Interviewer: What surface of the target does the binder cover?

Designer: It covers a patch of strands and loops on the glycine cleavage system H protein from Fungi incertae sedis, where exposed valines lie among glutamates. All structures and effects discussed here are model predictions, untested by experiment.

Interviewer: The target sequence is: MSLSAFSARLFPTMRSQAVARFAAPATTSSFARYYATKKFTKEHEWVEIENGVATVGITDHAQEALGEIVYVEASQLKDIELGDTIGSVESVKAASDIYAPLSGKVIEVNSTLADEPQLVNSSPEADGWLCKIQLSNEDEVKDLLSKETYEKFLEEGH

The starting 92-residue minibinder is: PPPPYAYEIDYDDPRFRELLKATIYARHLYKKLKKLISLEEAYNILRKELKKNFNLSKSHIERIIDWLKYYEEKGEEPTFEDSLYLAIELAQ

This is the structural model for those sequences.
Amino acid sequence: MSLSAFSARLFPTMRSQAVARFAAPATTSSFARYYATKKFTKEHEWVEIENGVATVGITDHAQEALGEIVYVEASQLKDIELGDTIGSVESVKAASDIYAPLSGKVIEVNSTLADEPQLVNSSPEADGWLCKIQLSNEDEVKDLLSKETYEKFLEEGH
Amino acid sequence: PPPPYAYEIDYDDPRFRELLKATIYARHLYKKLKKLISLEEAYNILRKELKKNFNLSKSHIERIIDWLKYYEEKGEEPTFEDSLYLAIELAQ
Repeated sequence: MSLSAFSARLFPTMRSQAVARFAAPATTSSFARYYATKKFTKEHEWVEIENGVATVGITDHAQEALGEIVYVEASQLKDIELGDTIGSVESVKAASDIYAPLSGKVIEVNSTLADEPQLVNSSPEADGWLCKIQLSNEDEVKDLLSKETYEKFLEEGH
Repeated sequence: PPPPYAYEIDYDDPRFRELLKATIYARHLYKKLKKLISLEEAYNILRKELKKNFNLSKSHIERIIDWLKYYEEKGEEPTFEDSLYLAIELAQ
């Protein structure tokens, strides 16, 4: 089950939607200029790219949807293609696969998550990162969603 | 709307969370061990690790082992949902 399928399966009829009308404040836009801007997938992964290396995690929306996370398989160190299942997350109420947002080679996994899977709940878009991918196809980045587009996607019940 | 019982399950109950964590832990450790050692060795390691890492009765530990044996005999892999249902059964 993917994170997006999990959302459709459990959220359209059930729990609080993370219905946030997230127009970023102007000051937030200023701060984004100092850090790599996150890009997103419809599978609820986020990506930050620096020097050809993508850091990958799940969004705040996804961790809210899952609830308390009790197990994480963050990936294996291997070559991957866009859309491959690279790991999984299990919570007290659901499980979801994690899909490769970009093609490349997984060069690092967050080893902290084996002992502290709840870090994905408390810091999903920072310390709770899952893996790092050395990119093989930079053109794939153009198909990722901006934060604004992702937020609109969430508002449409995804 | 969700099924009524979904709102009646206390997913925050520490006892239920412990049982669920134990069934998830056992499923993943078993999957790894059975590729490396005999099934009997895997079950013995699981008994020790479950007792060490979780506050489980011997009865609960053996029910988890029997659950894994059931899927093994069928040639199937238990899923997250199977872990969840076992944890619910153990909590009763």

Does F80Y, in binder helix 5, hurt binding?

Designer: No, it is predicted to help. Phenylalanine already rests against target E90, K93, A94 and A95. Tyrosine keeps those contacts and adds hydrogen bonds to the target backbone at S91, K93 and A94, so its hydroxyl probably explains the gain. This mutant becomes the working design, the basis for comparison.

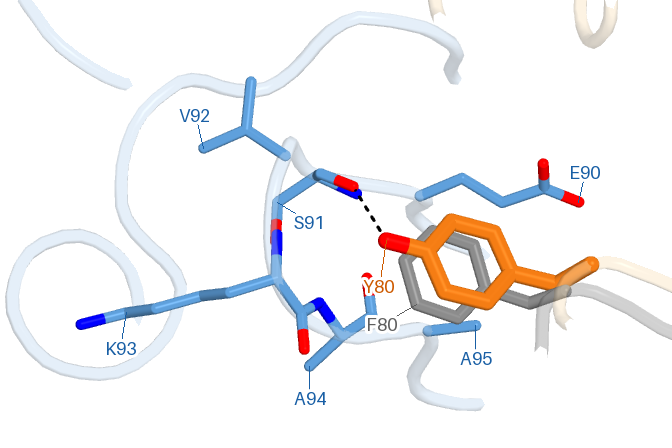
F80Y beside target residues E90 to A95, with the old side chain gray, the new one orange and the target blue. Dashes in these pictures mark polar contacts in a single prediction; the text counts only contacts that most of the models share.

Interviewer: Is Y11M with Y80M better, worse or the same?

Designer: Far worse in predicted binding, with no reliable placement on the target. The binder's loop residue Y11 only grazes target V92, whereas methionine at 80 gives up both ring and hydroxyl. That makes Y80M the likelier cause, though the edits aren't separated.

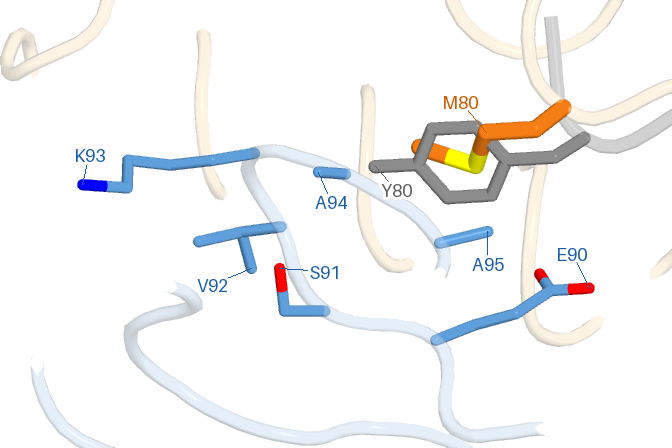
Y80M beside target residues E90 to A95.

Interviewer: Does the Y25L mutant, in helix 2, retain less affinity?

Designer: No, its predicted affinity is about the same. Tyrosine has no consistent partner, while leucine reaches target V70. That contact brings no clear benefit, so the working design keeps Y25.

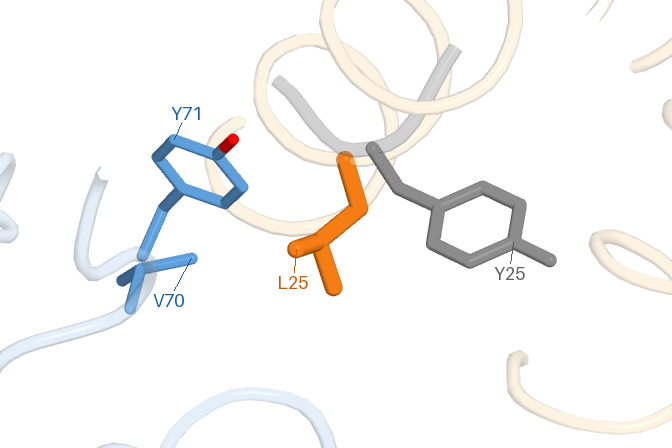
Y25L with target V70 and Y71.

Interviewer: Summarise the consequence of K21Y, on the same helix.

Designer: Greatly reduced binding is predicted. Lysine forms a salt bridge with target E68 and lies against V70. Tyrosine hydrogen-bonds to E68 and touches V70 and V92, but the binder shifts. A neutral ring seems a poor substitute for the charge pair.

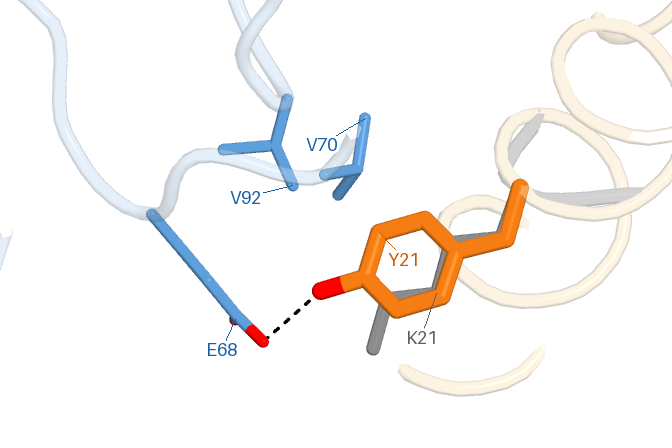
K21Y with target E68, V70 and V92, the old binder overlaid on the new pose.

Interviewer: Explain what H28I, further along helix 2, does.

Designer: It severely impairs modelled binding. Isoleucine still meets target Y71 but cannot make histidine's hydrogen bond to target E90, which probably matters. Packing is also lost between binder R17 and target E68, and between binder Y80 and target K93.

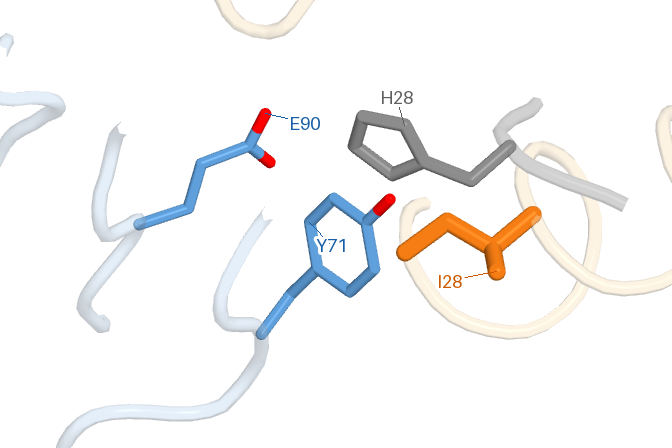
H28I with target Y71 and E90.

Interviewer: Does L20Y, also in helix 2, hurt binding?

Designer: Yes, badly, according to the prediction. Leucine sits against V92 in a target loop, and with tyrosine no dependable bound arrangement emerges. The ring may be too large for that space.

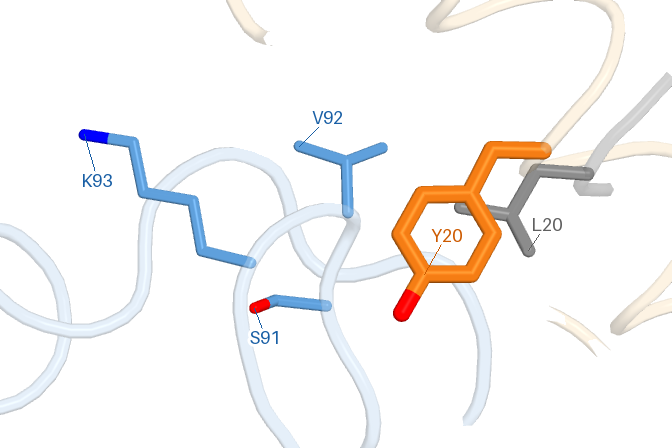
L20Y with target S91, V92 and K93.

Interviewer: How does Y80I compare with the working design?

Designer: Its computed binding is far worse, and its position on the target is uncertain. Isoleucine is hydrophobic, but it lacks the flat ring and the hydroxyl that appear to anchor tyrosine against the target backbone.

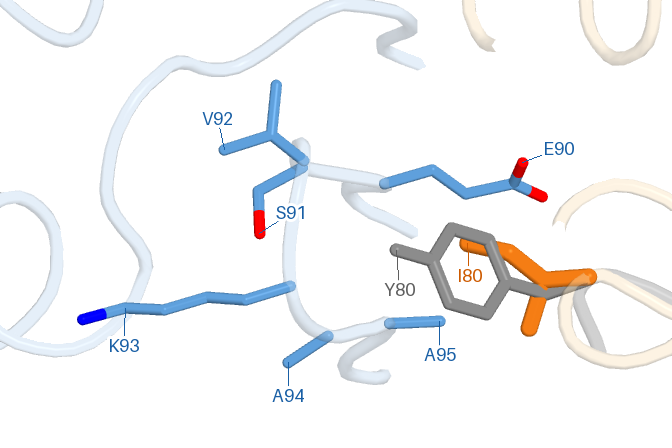
Y80I overlaid on the earlier pose, with target residues E90 to A95.

Interviewer: Does the Y80V mutant retain less affinity?

Designer: Yes, far less is predicted, again without a trustworthy complex. Valine is smaller still, so it presumably neither fills tyrosine's space nor replaces its hydrogen bonds.

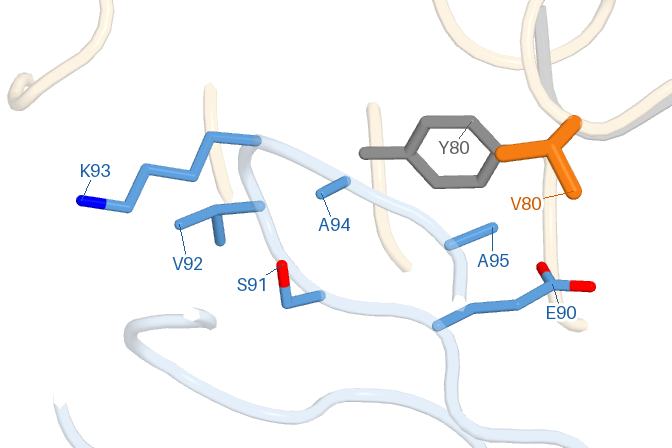
Y80V overlaid on the earlier pose, with target residues E90 to A95.

Interviewer: Sum up H28R together with Y80F.

Designer: Sharply reduced binding is expected, and the placement is unresolved. Y80F removes the hydroxyl, but the starting design docks with phenylalanine there, which suggests H28R adds damage of its own. Although arginine's charge complements target E90, it may be too long to reproduce histidine's fit.

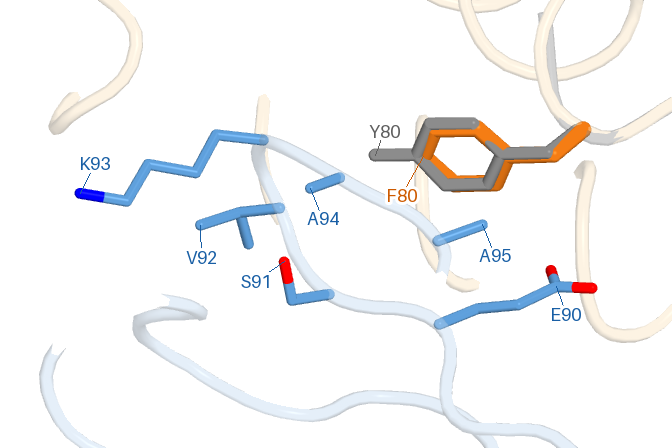
Y80F overlaid on the earlier pose, with target residues E90 to A95.

Interviewer: What does K21M do to binding?

Designer: It strongly impairs predicted binding. Methionine preserves the contact with target V70 but loses the salt bridge to E68, and binder R17 stops packing against that glutamate. Together with K21Y, this points to a need for positive charge.

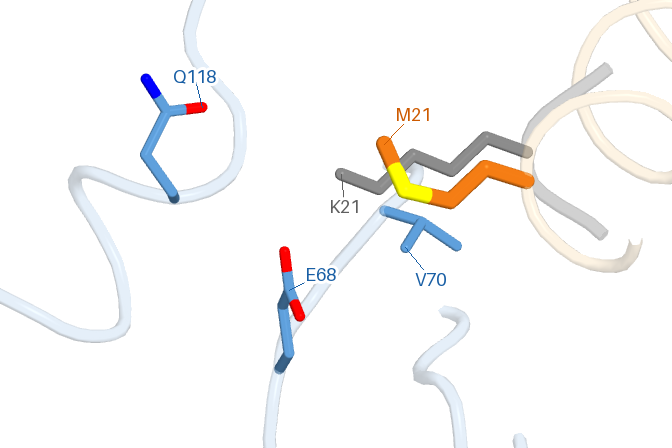
K21M with target E68, V70 and Q118.

Interviewer: Does L20I hurt binding?

Designer: No, it helps in the model. Both isomers touch target V92, and binder K21 now reaches that valine too. Branching closer to the backbone may give a snugger fit at the same size. L20I joins F80Y in the working design.

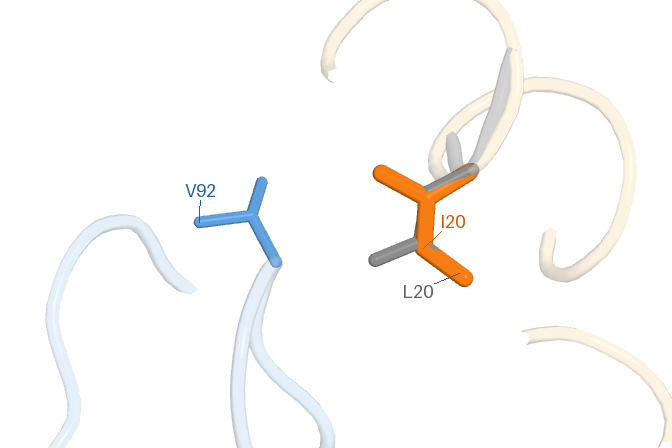
L20I with target V92, the old binder overlaid on the new pose.

Interviewer: Is I24E with E81N better, worse or the same?

Designer: Far worse, by prediction. In helix 2, I24 makes a hydrophobic contact with target V70. Glutamate still reaches it but brings negative charge close to target E90. Binder position 81, in helix 5, has no lasting contact either way, so repulsion is the likelier explanation, though neither edit appears alone.

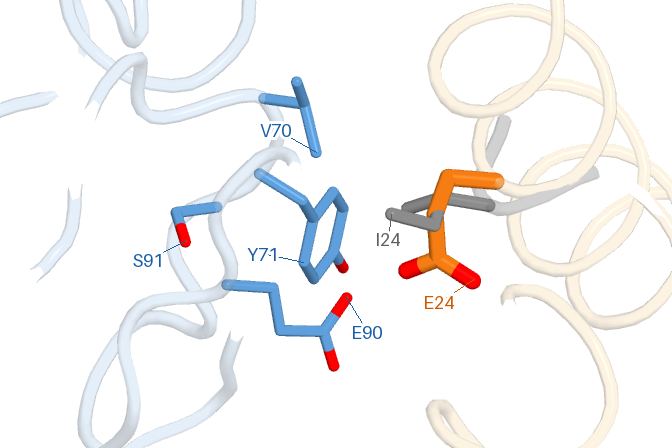
I24E with target V70, Y71, E90 and S91.

Interviewer: Does the mutant with I20V and I24F retain less affinity?

Designer: Yes, its computed affinity is much lower, with no convincing docking. The two isoleucines cover target V92 and V70. Valine might fall short and phenylalanine might crowd the interface, but their effects can't be told apart.

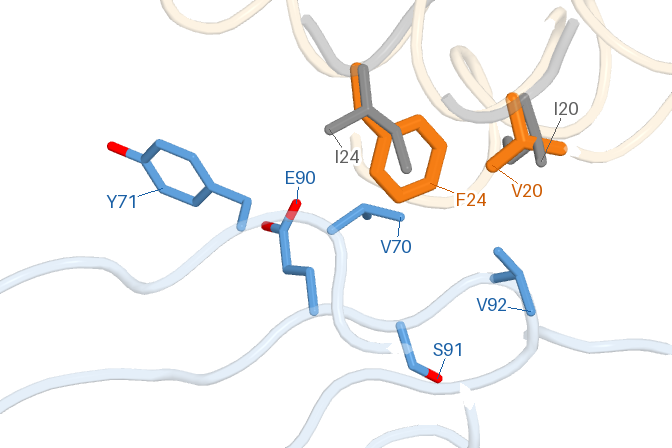
I20V and I24F with target V70, Y71, E90, S91 and V92.

Interviewer: Summarise the consequence of Y25L with L29G, both in helix 2.

Designer: Enhanced binding is predicted. Neither old residue holds a steady contact. Now the binder shifts, L25 meets target F11, P12, M14 and V70, and G29 brushes L10. Binder L33 also gains target L10, while binder E49 gains L10 and F11.

Y25L alone makes little difference in the earlier design, so removing the side chain at 29 may make room for the target's hydrophobic N-terminal segment. There is no mutant with only L29G, however, so the credit belongs to the pair. Both enter the working design.

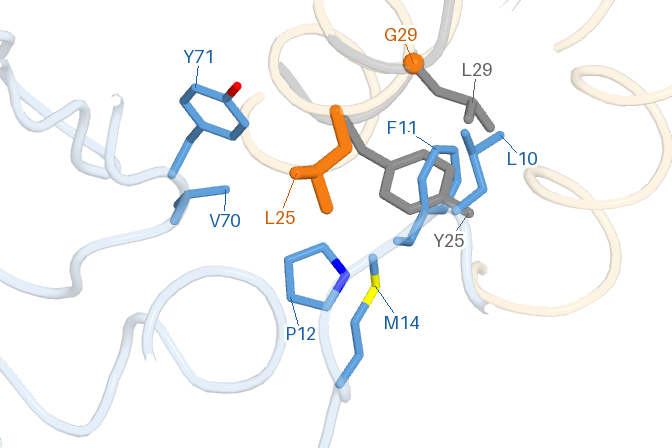
Y25L and L29G with target L10, F11, P12, M14, V70 and Y71, the old binder overlaid on the new pose.

Interviewer: Explain what I20W with Y80I does.

Designer: It greatly impairs modelled binding and leaves no credible pose. Tryptophan probably crowds target V92, while isoleucine forfeits the hydrogen bonds to the target backbone. Y80I is already damaging alone, so the share due to I20W is unknown.

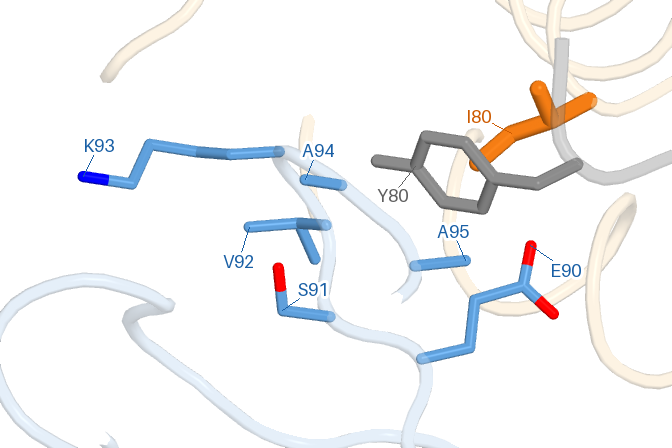
Y80I beside target residues E90 to A95.

Interviewer: Does L36M, at the end of helix 2, hurt binding?

Designer: No, predicted binding is essentially unchanged. Leucine only skims F6 in a target helix, whereas methionine settles against it, and binder L25 picks up target Y71. The added contacts yield no evident gain, and L36 stays.

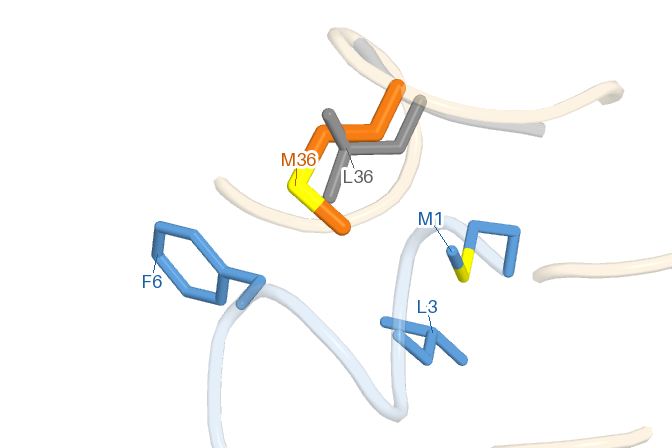
L36M with target M1, L3 and F6.

Interviewer: Is N53F, in helix 3, better, worse or the same?

Designer: About the same in the model. Asparagine and phenylalanine both lie against target F11, so this contact apparently doesn't need an aromatic partner. The working design keeps N53.

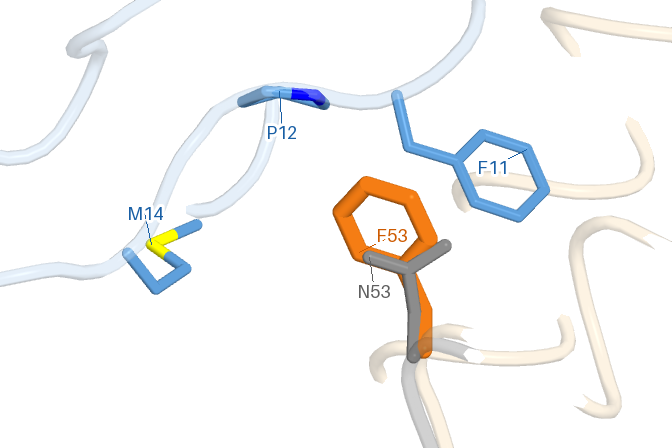
N53F with target F11, P12 and M14.

Interviewer: Which design is best overall?

Designer: The one carrying F80Y, L20I, Y25L and L29G, which is predicted to bind far better than the start. Its sequence is: PPPPYAYEIDYDDPRFRELIKATILARHGYKKLKKLISLEEAYNILRKELKKNFNLSKSHIERIIDWLKYYEEKGEEPTYEDSLYLAIELAQ

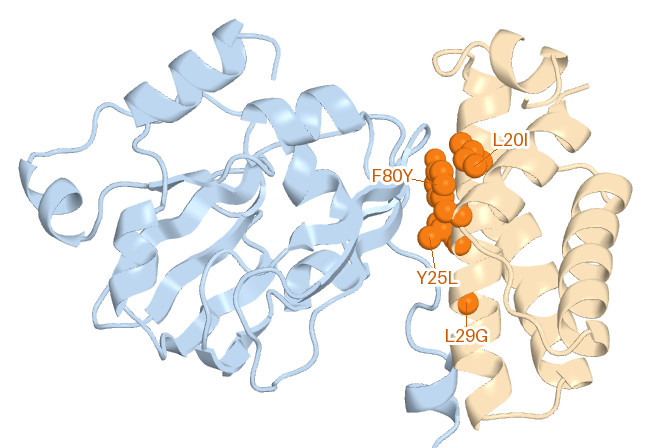
The final complex, with the target pale blue, the binder pale orange and the side chains that differ from the start as orange spheres.

Interviewer: What does this target want from a binder?

Designer: The predictions favor tyrosine at binder position 80, with its ring against the target and its hydroxyl bonded to the backbone. Along helix 2, they favor isoleucines at 20 and 24 over target V92 and V70. Around these, binder R17 and K21 pair with target E68, while binder R27 and H28 engage target E90. Leucine at 25 with glycine at 29 extends the interface onto the target's N-terminal segment, where binder positions 36 and 53 each tolerate the substitution tried.

They argue against aliphatic residues at 80, large rings at 20, neutral residues at 21, replacing the histidine at 28 and, probably, negative charge at 24.